Sequence edits in a minibinder designed against UPF0235 protein JT06_07020

The starting design was a helical minibinder of 78 residues that rested mainly by its second and fourth helices on UPF0235 protein JT06_07020 from Desulfobulbaceae. All structures and outcomes described here were computed from predicted interfaces rather than measured.

Target sequence: METGESAMPCLTVQRDGTVGIWVYVQPRASKSGITGIHDGCLKLAITSPPVDNKANRAVAAFLADLFKISQKNIKLSSGDKSRRKLFILAGVTFAELQERIEPIVLRG

Starting binder sequence: HPLNLTPAEEEADDRRFLAEMAALSEEDFETFNKLLALYLWNPEEYRRLAREDPEDAAMFLYFYRRFLLFQAYAKRRQ

The predicted pose of the binder on its target:
């Protein structure tokens, strides 16, 4: 039976036409990886401690590898001190981002 | 909308799209992104909400089509 839970938008369009991804950071994990959707965010386990700068860099590096873009194209826009973070992505289209995360979320 | 526009026409189209996005109320902007997610991830629920509020669906489709053009123009410049 379908749960009735609607998809939450982890991928968003910004008012300036850029694309963002909401990430919920789960620090101090045994290994890095996507663990699902949490409150409209892509839930991402990170091995680093919950120090905000180190966590931010670890998330950016993971997203760069996931989406096959340079880390310089990934910019933290919101949530520097928060587990809930918005990253702006350049050099990649919304459709390309969707293709990369859809099978992970659906396996979920 | 055709991809055979001149660079000046593409720039003008981009400016108009961005101005319209900036002018959306916070409520409409949130609705746009909510319907985008449903359109892509849960099309059955999208169709239900689109029937219940055709004005929101029309707004979503208008901006979504404009966003796709915006992305296409940006892709060509890479």
């Amino acid at each position: 039976m379908e749960t009735g839970e609607s998809a939450m938008p982890c991928l968003t369009v910004q008012r300036d036409g850029t694309v963002g991804i909401w990430v919920y950071v789960q620090p101090r994990a045994s290994k890095s990886g996507i663990t699902g959707i949490h409150d409209g965010c892509l839930k991402l386990a990170i091995t680093s401690p919950p120090v905000d700068n180190k966590a931010n860099r670890a998330v950016a590096a993971f997203l760069a590898d996931l989406f096959k873009i340079s880390q310089k194209n990934i910019k933290l826009s919101s949530g520097d001190k928060s587990r809930r973070k918005l990253f702006i992505l350049a050099g990649v289209t919304f459709a390309e981002l969707q293709e990369r995360i859809e099978p992970i979320v659906l396996r979920g | 909308h055709p991809l055979n526009l001149t660079p000046a026409e593409e720039e003008a189209d981009d400016r108009r799209f961005l101005a319209e996005m900036a002018a959306l109320s916070e409520e409409d902007f949130e609705t746009f992104n909510k319907l985008l997610a449903l359109y892509l991830w849960n099309p059955e629920e999208y169709r239900r909400l689109a029937r219940e509020d055709p004005e929101d669906a029309a707004m979503f489709l208008y901006f979504y089509r404009r966003f796709l053009l915006f992305q296409a123009y940006a892709k060509r410049r890479q």

The binder's first and second helices and their connecting loop met the target's strand and turn from Thr12 to Asp16. Nearby, binder residues Leu36, Leu40, Phe67 and Gln71 gathered around Phe94 on a target helix, and binder Lys75 formed a salt bridge with target Glu96. Each candidate was made from the incumbent, the best design up to that point.

F29H with Y64I yielded a binder predicted to grip the target more firmly than the starting design. In helix 2, Phe29 had rested against target Gln14 and Arg15. His29 kept the Arg15 contact and hydrogen-bonded to the backbone of target Val13, suggesting that a ring with polar atoms suited this strand. Position 64 in helix 4 had no persistent contact before or after. The pose also shifted, bringing binder Ser25 to target Arg15 and binder Lys34 to target Thr3, so the gain could not be assigned to one bond. Both edits were carried forward.

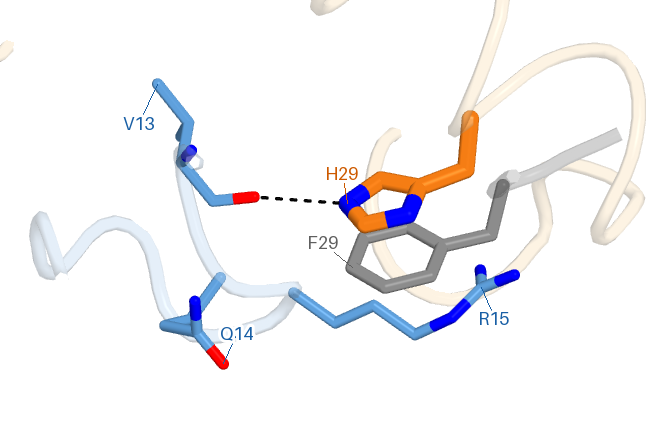
F29H beside target Val13, Gln14 and Arg15, with the old side chain gray, the new one orange and target residues blue. These views use one predicted model apiece and draw its polar contacts as dashes; the text follows the consensus of the predictions, so the two can differ.

L24W and K34N, applied to this incumbent, gave a looser predicted binder and were dropped. Loop position 24 still bonded to target Arg15 through its backbone. Asn34 kept the lysine's contact with target Thr3, added a hydrogen bond to it and reached target Ser6. These contacts did not explain the decline.

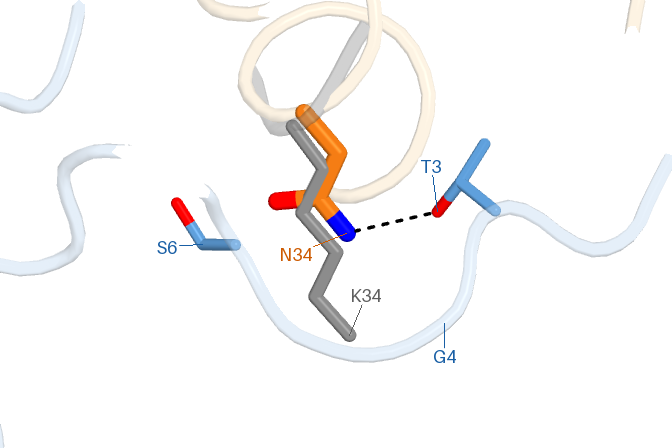
K34N with target Thr3, Gly4 and Ser6.

Within the binder, F60L and Y73R increased predicted affinity, and both were retained. Both lay in helix 4, where position 60 only grazed target Met1 and position 73 had no lasting target contact, whichever residue was present. Binder Gln78 gained packing against target Gly91, while binder Asp56 lost its packing against target Met1. The benefit may have been indirect.

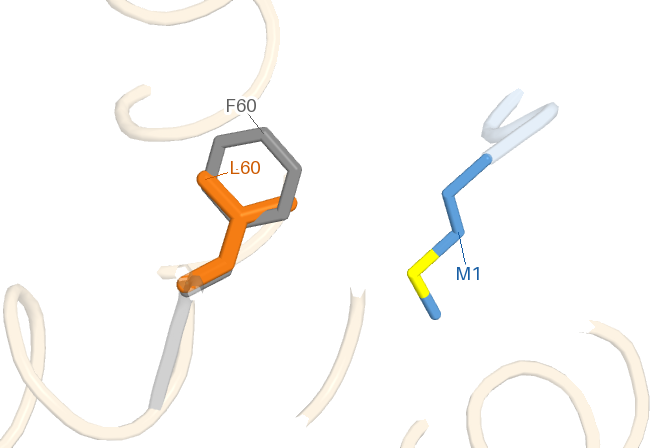
F60L near target Met1.

In terms of predicted binding, L24A with F32L was a large step backward, and the incumbent stood. Leu24 had offered a backbone hydrogen bond to target Arg15, and Phe32 in helix 2 had covered target Val13. Shrinking both side chains may have removed hydrophobic support, but the candidate could not be placed reliably on the target, leaving its contacts unknown.

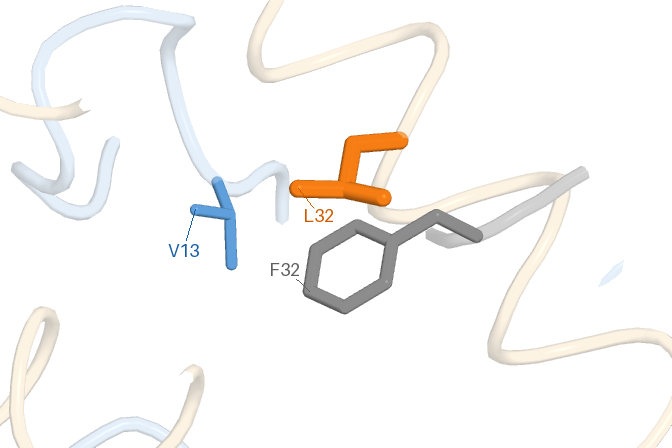
F32L and target Val13, with the variant superimposed on the earlier pose.

L18V with K34R produced a binder expected to grip much less firmly, and neither was kept. In helix 1, Leu18 had only brushed the target's turn, whereas Val18 packed against Asp16 there. Lys34 had by now engaged target Thr3 and Ser6 and hydrogen-bonded to the backbone of target Gly4. Arg34 lay along target Gly4 to Ser6 without that bond, hinting that positive charge alone did not replace the lysine's fit.

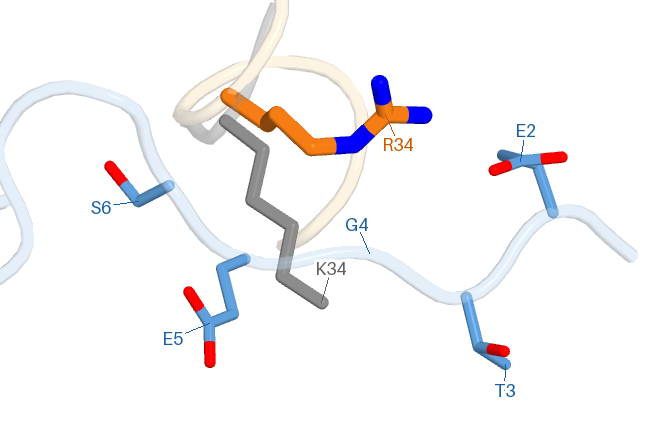
K34R alongside target residues Glu2 through Ser6.

A22D and D56Q yielded a binder predicted to be about equivalent to the incumbent, which stayed in place. Position 22 in helix 1 kept its backbone hydrogen bond to target Arg15, an interaction that needs no particular side chain. In helix 4, Gln56 lost the aspartate's bond to the backbone of target Met1, and elsewhere binder Leu35 left target Met1 and Thr3. These terminal contacts appeared dispensable in this candidate.

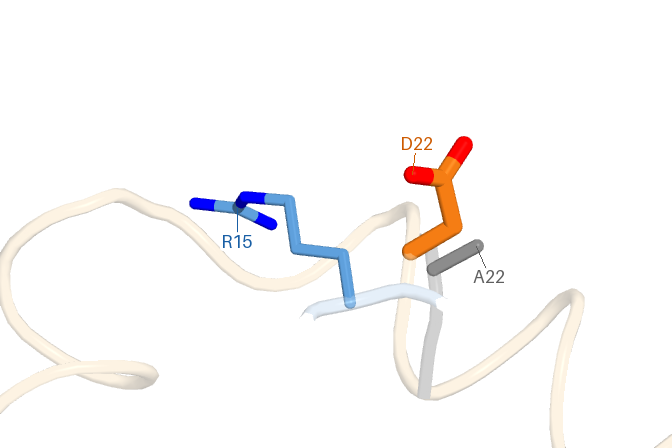
A22D next to target Arg15.

The L18Y and F32L edits sharply decreased modelled affinity and were discarded. They put a bulky ring where Leu18 had skimmed the target's turn and removed the ring that lay on target Val13. No dependable pose emerged. F32L had now twice accompanied this result, which cast suspicion on it without isolating it.

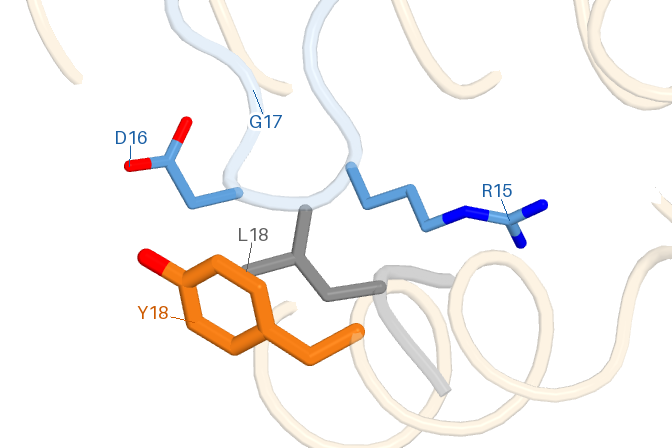
L18Y near target Arg15, Asp16 and Gly17.

For computed binding, K34Y with L40I was a major setback, and the pair was not adopted. Tyr34 gave up the lysine's contacts with target Thr3, Gly4 and Ser6 and only grazed target Ala7. Further along helix 2, Ile40 stayed on target Phe94 but exchanged target Ala95 for Gln98. A rigid ring may have followed the target's N-terminal loop less well than flexible lysine, although the branched isoleucine could also have contributed.

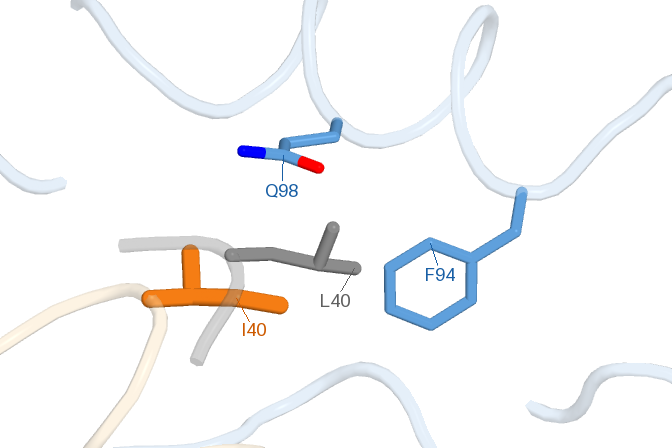
L40I with target Phe94 and Gln98, the old binder superimposed on the new pose.

F67E and Q71E gave a binder predicted to hold the target less firmly, so the incumbent remained. In helix 4, Glu71 preserved the glutamine's packing against target Thr93 and its hydrogen bond to the backbone of target Phe94. Glu67 still touched target Val13 but traded target Phe94 for Gly17. Replacing an aromatic ring with a carboxylate beside hydrophobic side chains was a plausible cost.

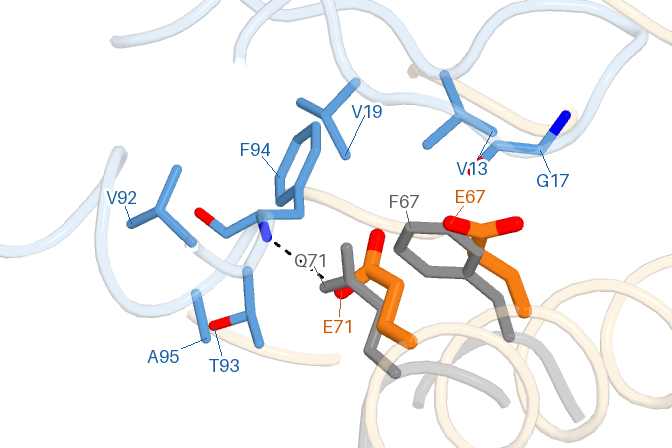
Q71E and F67E among target residues including Val13, Gly17, Thr93 and Phe94.

L35M and L36D, applied to helix 2, yielded a far looser predicted binder and were set aside. Met35 did not maintain the leucine's contacts with target Met1 and Thr3. Leu36 had packed against target Phe94, whereas Asp36 scarcely reached it or target Val13. A short, charged side chain is costly to shield from water and probably matched this nonpolar patch poorly.

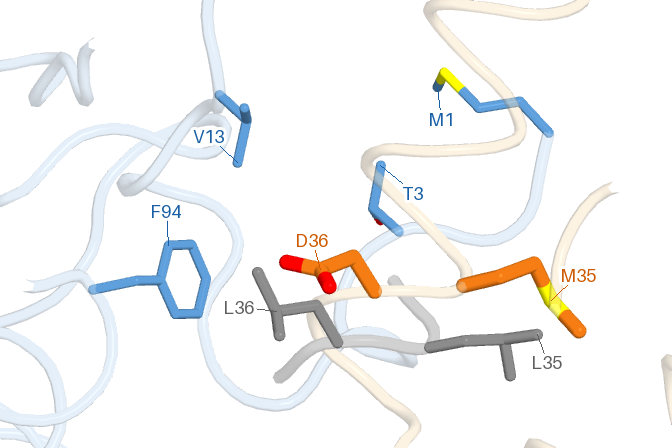
L36D and L35M with target Met1, Thr3, Val13 and Phe94.

Together, N33L and F67G greatly reduced predicted affinity, and neither was carried forward. Asn33 had packed against target Thr12 and Val13 and bonded to the latter's backbone, while Phe67 had spanned target Val13 and Phe94. A leucine side chain cannot make that hydrogen bond, and glycine offers no side chain for packing. Either loss could have mattered, but the new pose was too uncertain to interpret.

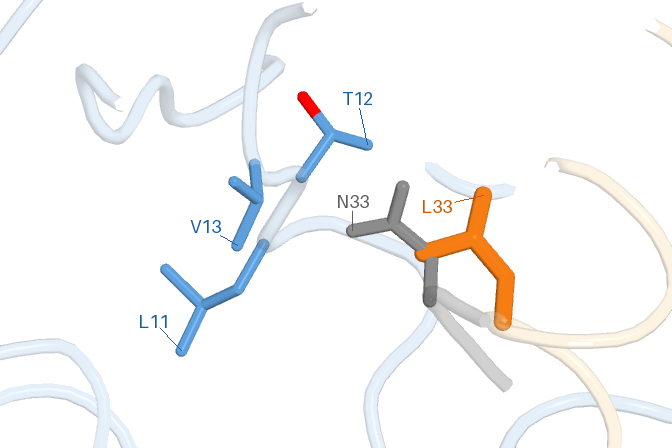
N33L with target Leu11, Thr12 and Val13, the variant overlaid on the earlier pose.

In terms of modelled binding, W41K with Q78M was an improvement, and this candidate became the incumbent. Trp41 in helix 2 had touched target Ala7 and Glu102, and Lys41 retained only the latter. At the binder's C terminus, Met78 lay against target Gly91 as the glutamine had. A positive charge near the glutamate may have helped, although no salt bridge was seen and the edits were not tested separately.

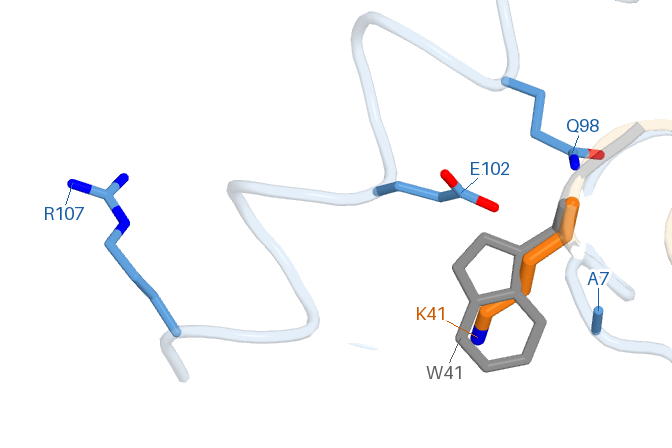
W41K with target Ala7, Gln98, Glu102 and Arg107.

L35Y with K41W made a binder expected to grip less firmly, and the pair was dropped. The restored Trp41 packed against target Glu102, as the lysine had, and also hydrogen-bonded to it. Tyr35 lost the leucine's contacts with target Met1 and Thr3. The result was consistent with a preference for lysine at position 41, but the accompanying edit prevented a clean test.

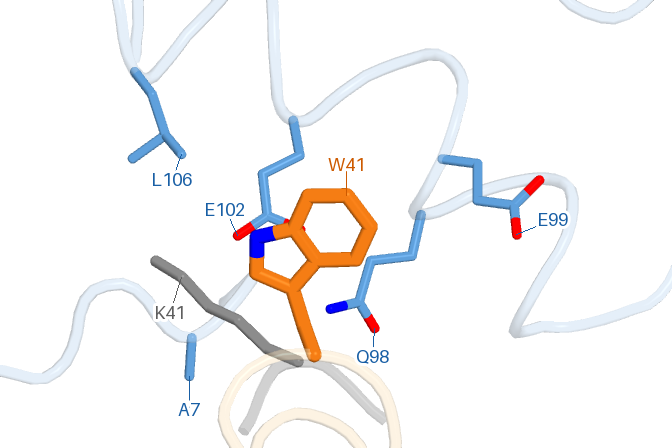
K41W among target residues including Gln98, Glu99 and Glu102.

S25Y and A50R, introduced into the incumbent, gave a much looser binder by prediction and were not retained. Ser25 in the loop had bonded through its backbone to target Arg15, and Ala50 in helix 3 had lightly touched target Met1. Larger side chains may have crowded either site, but no trustworthy placement was obtained to show this.

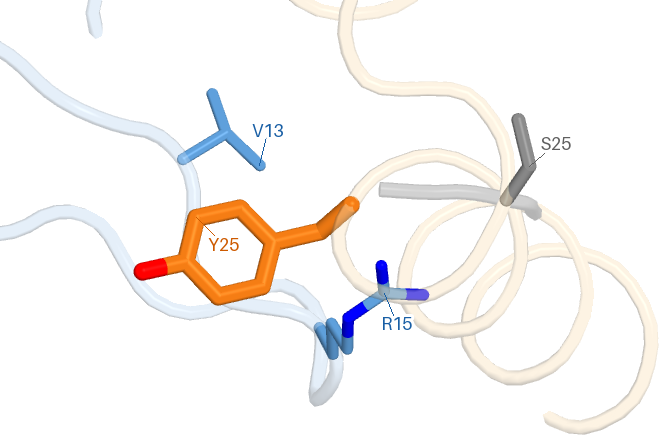
S25Y with target Val13 and Arg15, the variant overlaid on the earlier pose.

Within the binder, L36V and F70W lowered computed affinity, leaving the incumbent unchanged. Val36 still met target Phe94, and Trp70 in helix 4 still met target Gly17, although binder Lys34 lost its bond to target Gly4. Since the edited positions kept their partners, the cause was unclear; valine's shorter reach and weaker helix preference were possible factors.

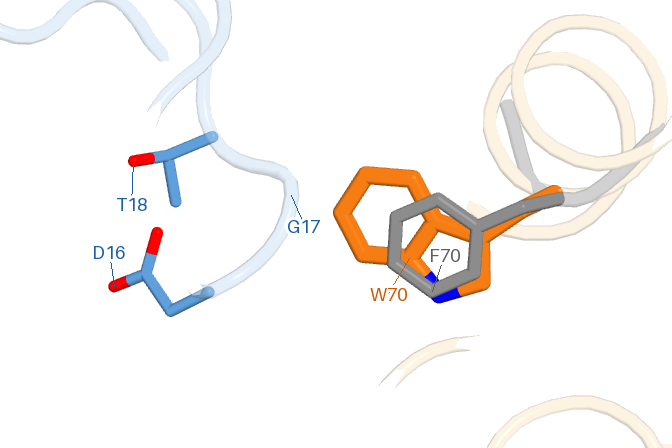
F70W beside target Asp16, Gly17 and Thr18.

For predicted binding, L18Y with A37I was a large step backward, and both were discarded. Tyr18 turned a glancing contact into packing against target Asp16. Ile37 in helix 2 kept the alanine's contacts with target Phe94 and Gln98 and added target Met8. Binder Lys41 gained a salt bridge to target Glu102, but binder Lys34 lost target Gly4 and Ser6. The added bulk may have disturbed the target's N-terminal loop.

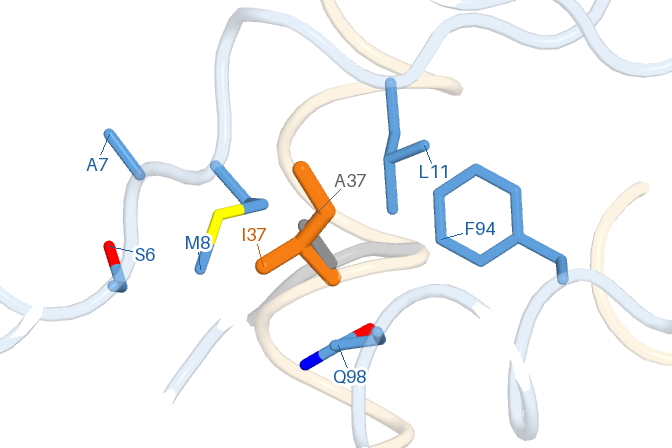
A37I among target residues including Met8, Phe94 and Gln98.

L18A with Y46E yielded a binder modelled to grip far less firmly, and the incumbent was kept. Ala18, like the leucine, only skimmed the target's turn, and position 46 in helix 3 had no stable contact in either form. A backbone bond to target Arg15 was lost at binder Ser25 and another gained at binder Ala22, while binder Leu35 left the target. These changes explained little of so large a decline, which might instead have reflected effects on the binder's own fold.

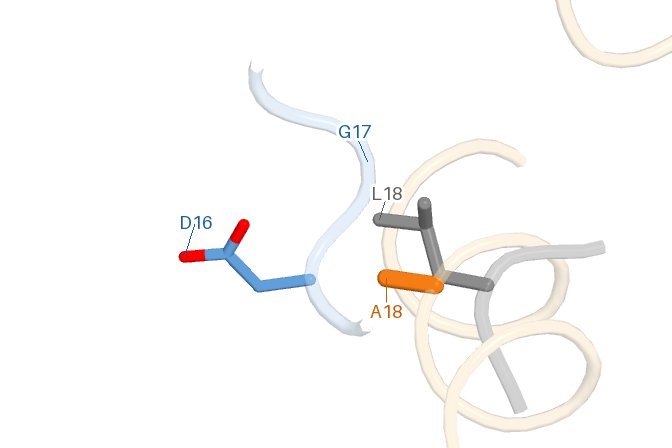
L18A near target Asp16 and Gly17.

A22L and F32M, applied together, produced a far looser predicted binder and were rejected. Ala22 had made a backbone bond to target Arg15, and Phe32 had rested on target Val13. The candidate's position on the target could not be determined with confidence. Methionine, like leucine, may have been a poor substitute for the flat ring, although a contribution from Leu22 was not excluded.

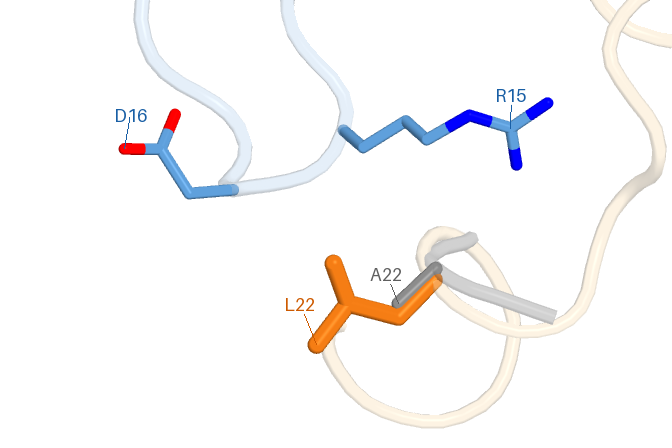
A22L with target Arg15 and Asp16, the variant superimposed on the earlier pose.

The N33Q and K75S edits decreased expected affinity and were not adopted. The longer Gln33 kept the packing against target Thr12 and the bond to the backbone of target Val13, but no longer packed against that valine. In helix 4, Ser75 forfeited the lysine's salt bridge with target Glu96 and only brushed target Thr93. Poorer fit and lost charge pairing were both plausible causes.

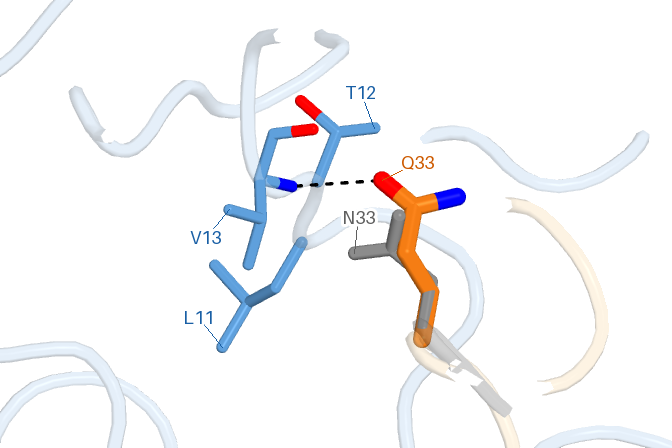
N33Q alongside target Leu11, Thr12 and Val13.

The best design overall carried F29H, W41K, F60L, Y64I, Y73R and Q78M. It was predicted to bind far better than the starting design, and its interface was modelled with confidence.

Final binder sequence: HPLNLTPAEEEADDRRFLAEMAALSEEDHETFNKLLALYLKNPEEYRRLAREDPEDAAMLLYFIRRFLLFQARAKRRM

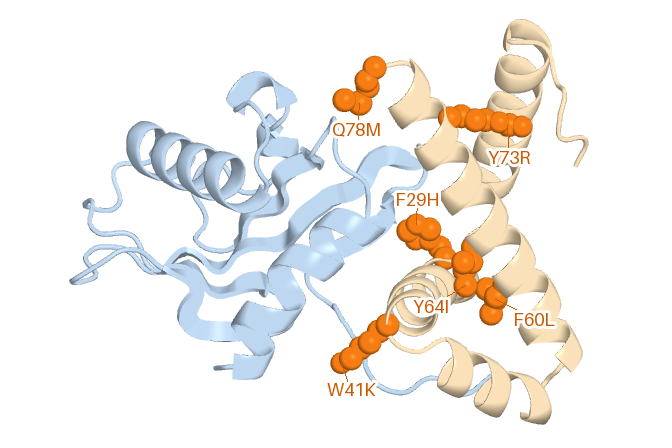
The whole final complex, with the target pale blue, the binder pale orange and side chains that differ from the start shown as orange spheres.

Because every candidate paired two edits, preferences at single positions remained inferences. The predictions favored a hydrophobic center over target Val13 and Phe94, built from aromatic Phe32 and Phe67 and aliphatic Leu36 and Leu40 of the binder, with its Phe70 against target Gly17. Around this center they favored polar groups able to reach the target's backbone: binder His29 and Asn33 at Val13, binder Gln71 at Phe94, and binder Lys34 at Gly4. The binder's own backbone at positions 22, 24 and 25 held target Arg15, while its Lys41 and Lys75 faced the target's acidic Glu102 and Glu96.

The predictions disfavored candidates that put acidic residues at binder positions 36 or 67, removed the ring at 32, replaced Lys34, or introduced large aromatics at loop positions 24 or 25. They also favored leaving binder Leu18 alone, since every candidate that changed it fared far worse despite its slight contact with the target. Additional contacts at the rim were not, by themselves, a reliable sign of tighter predicted binding.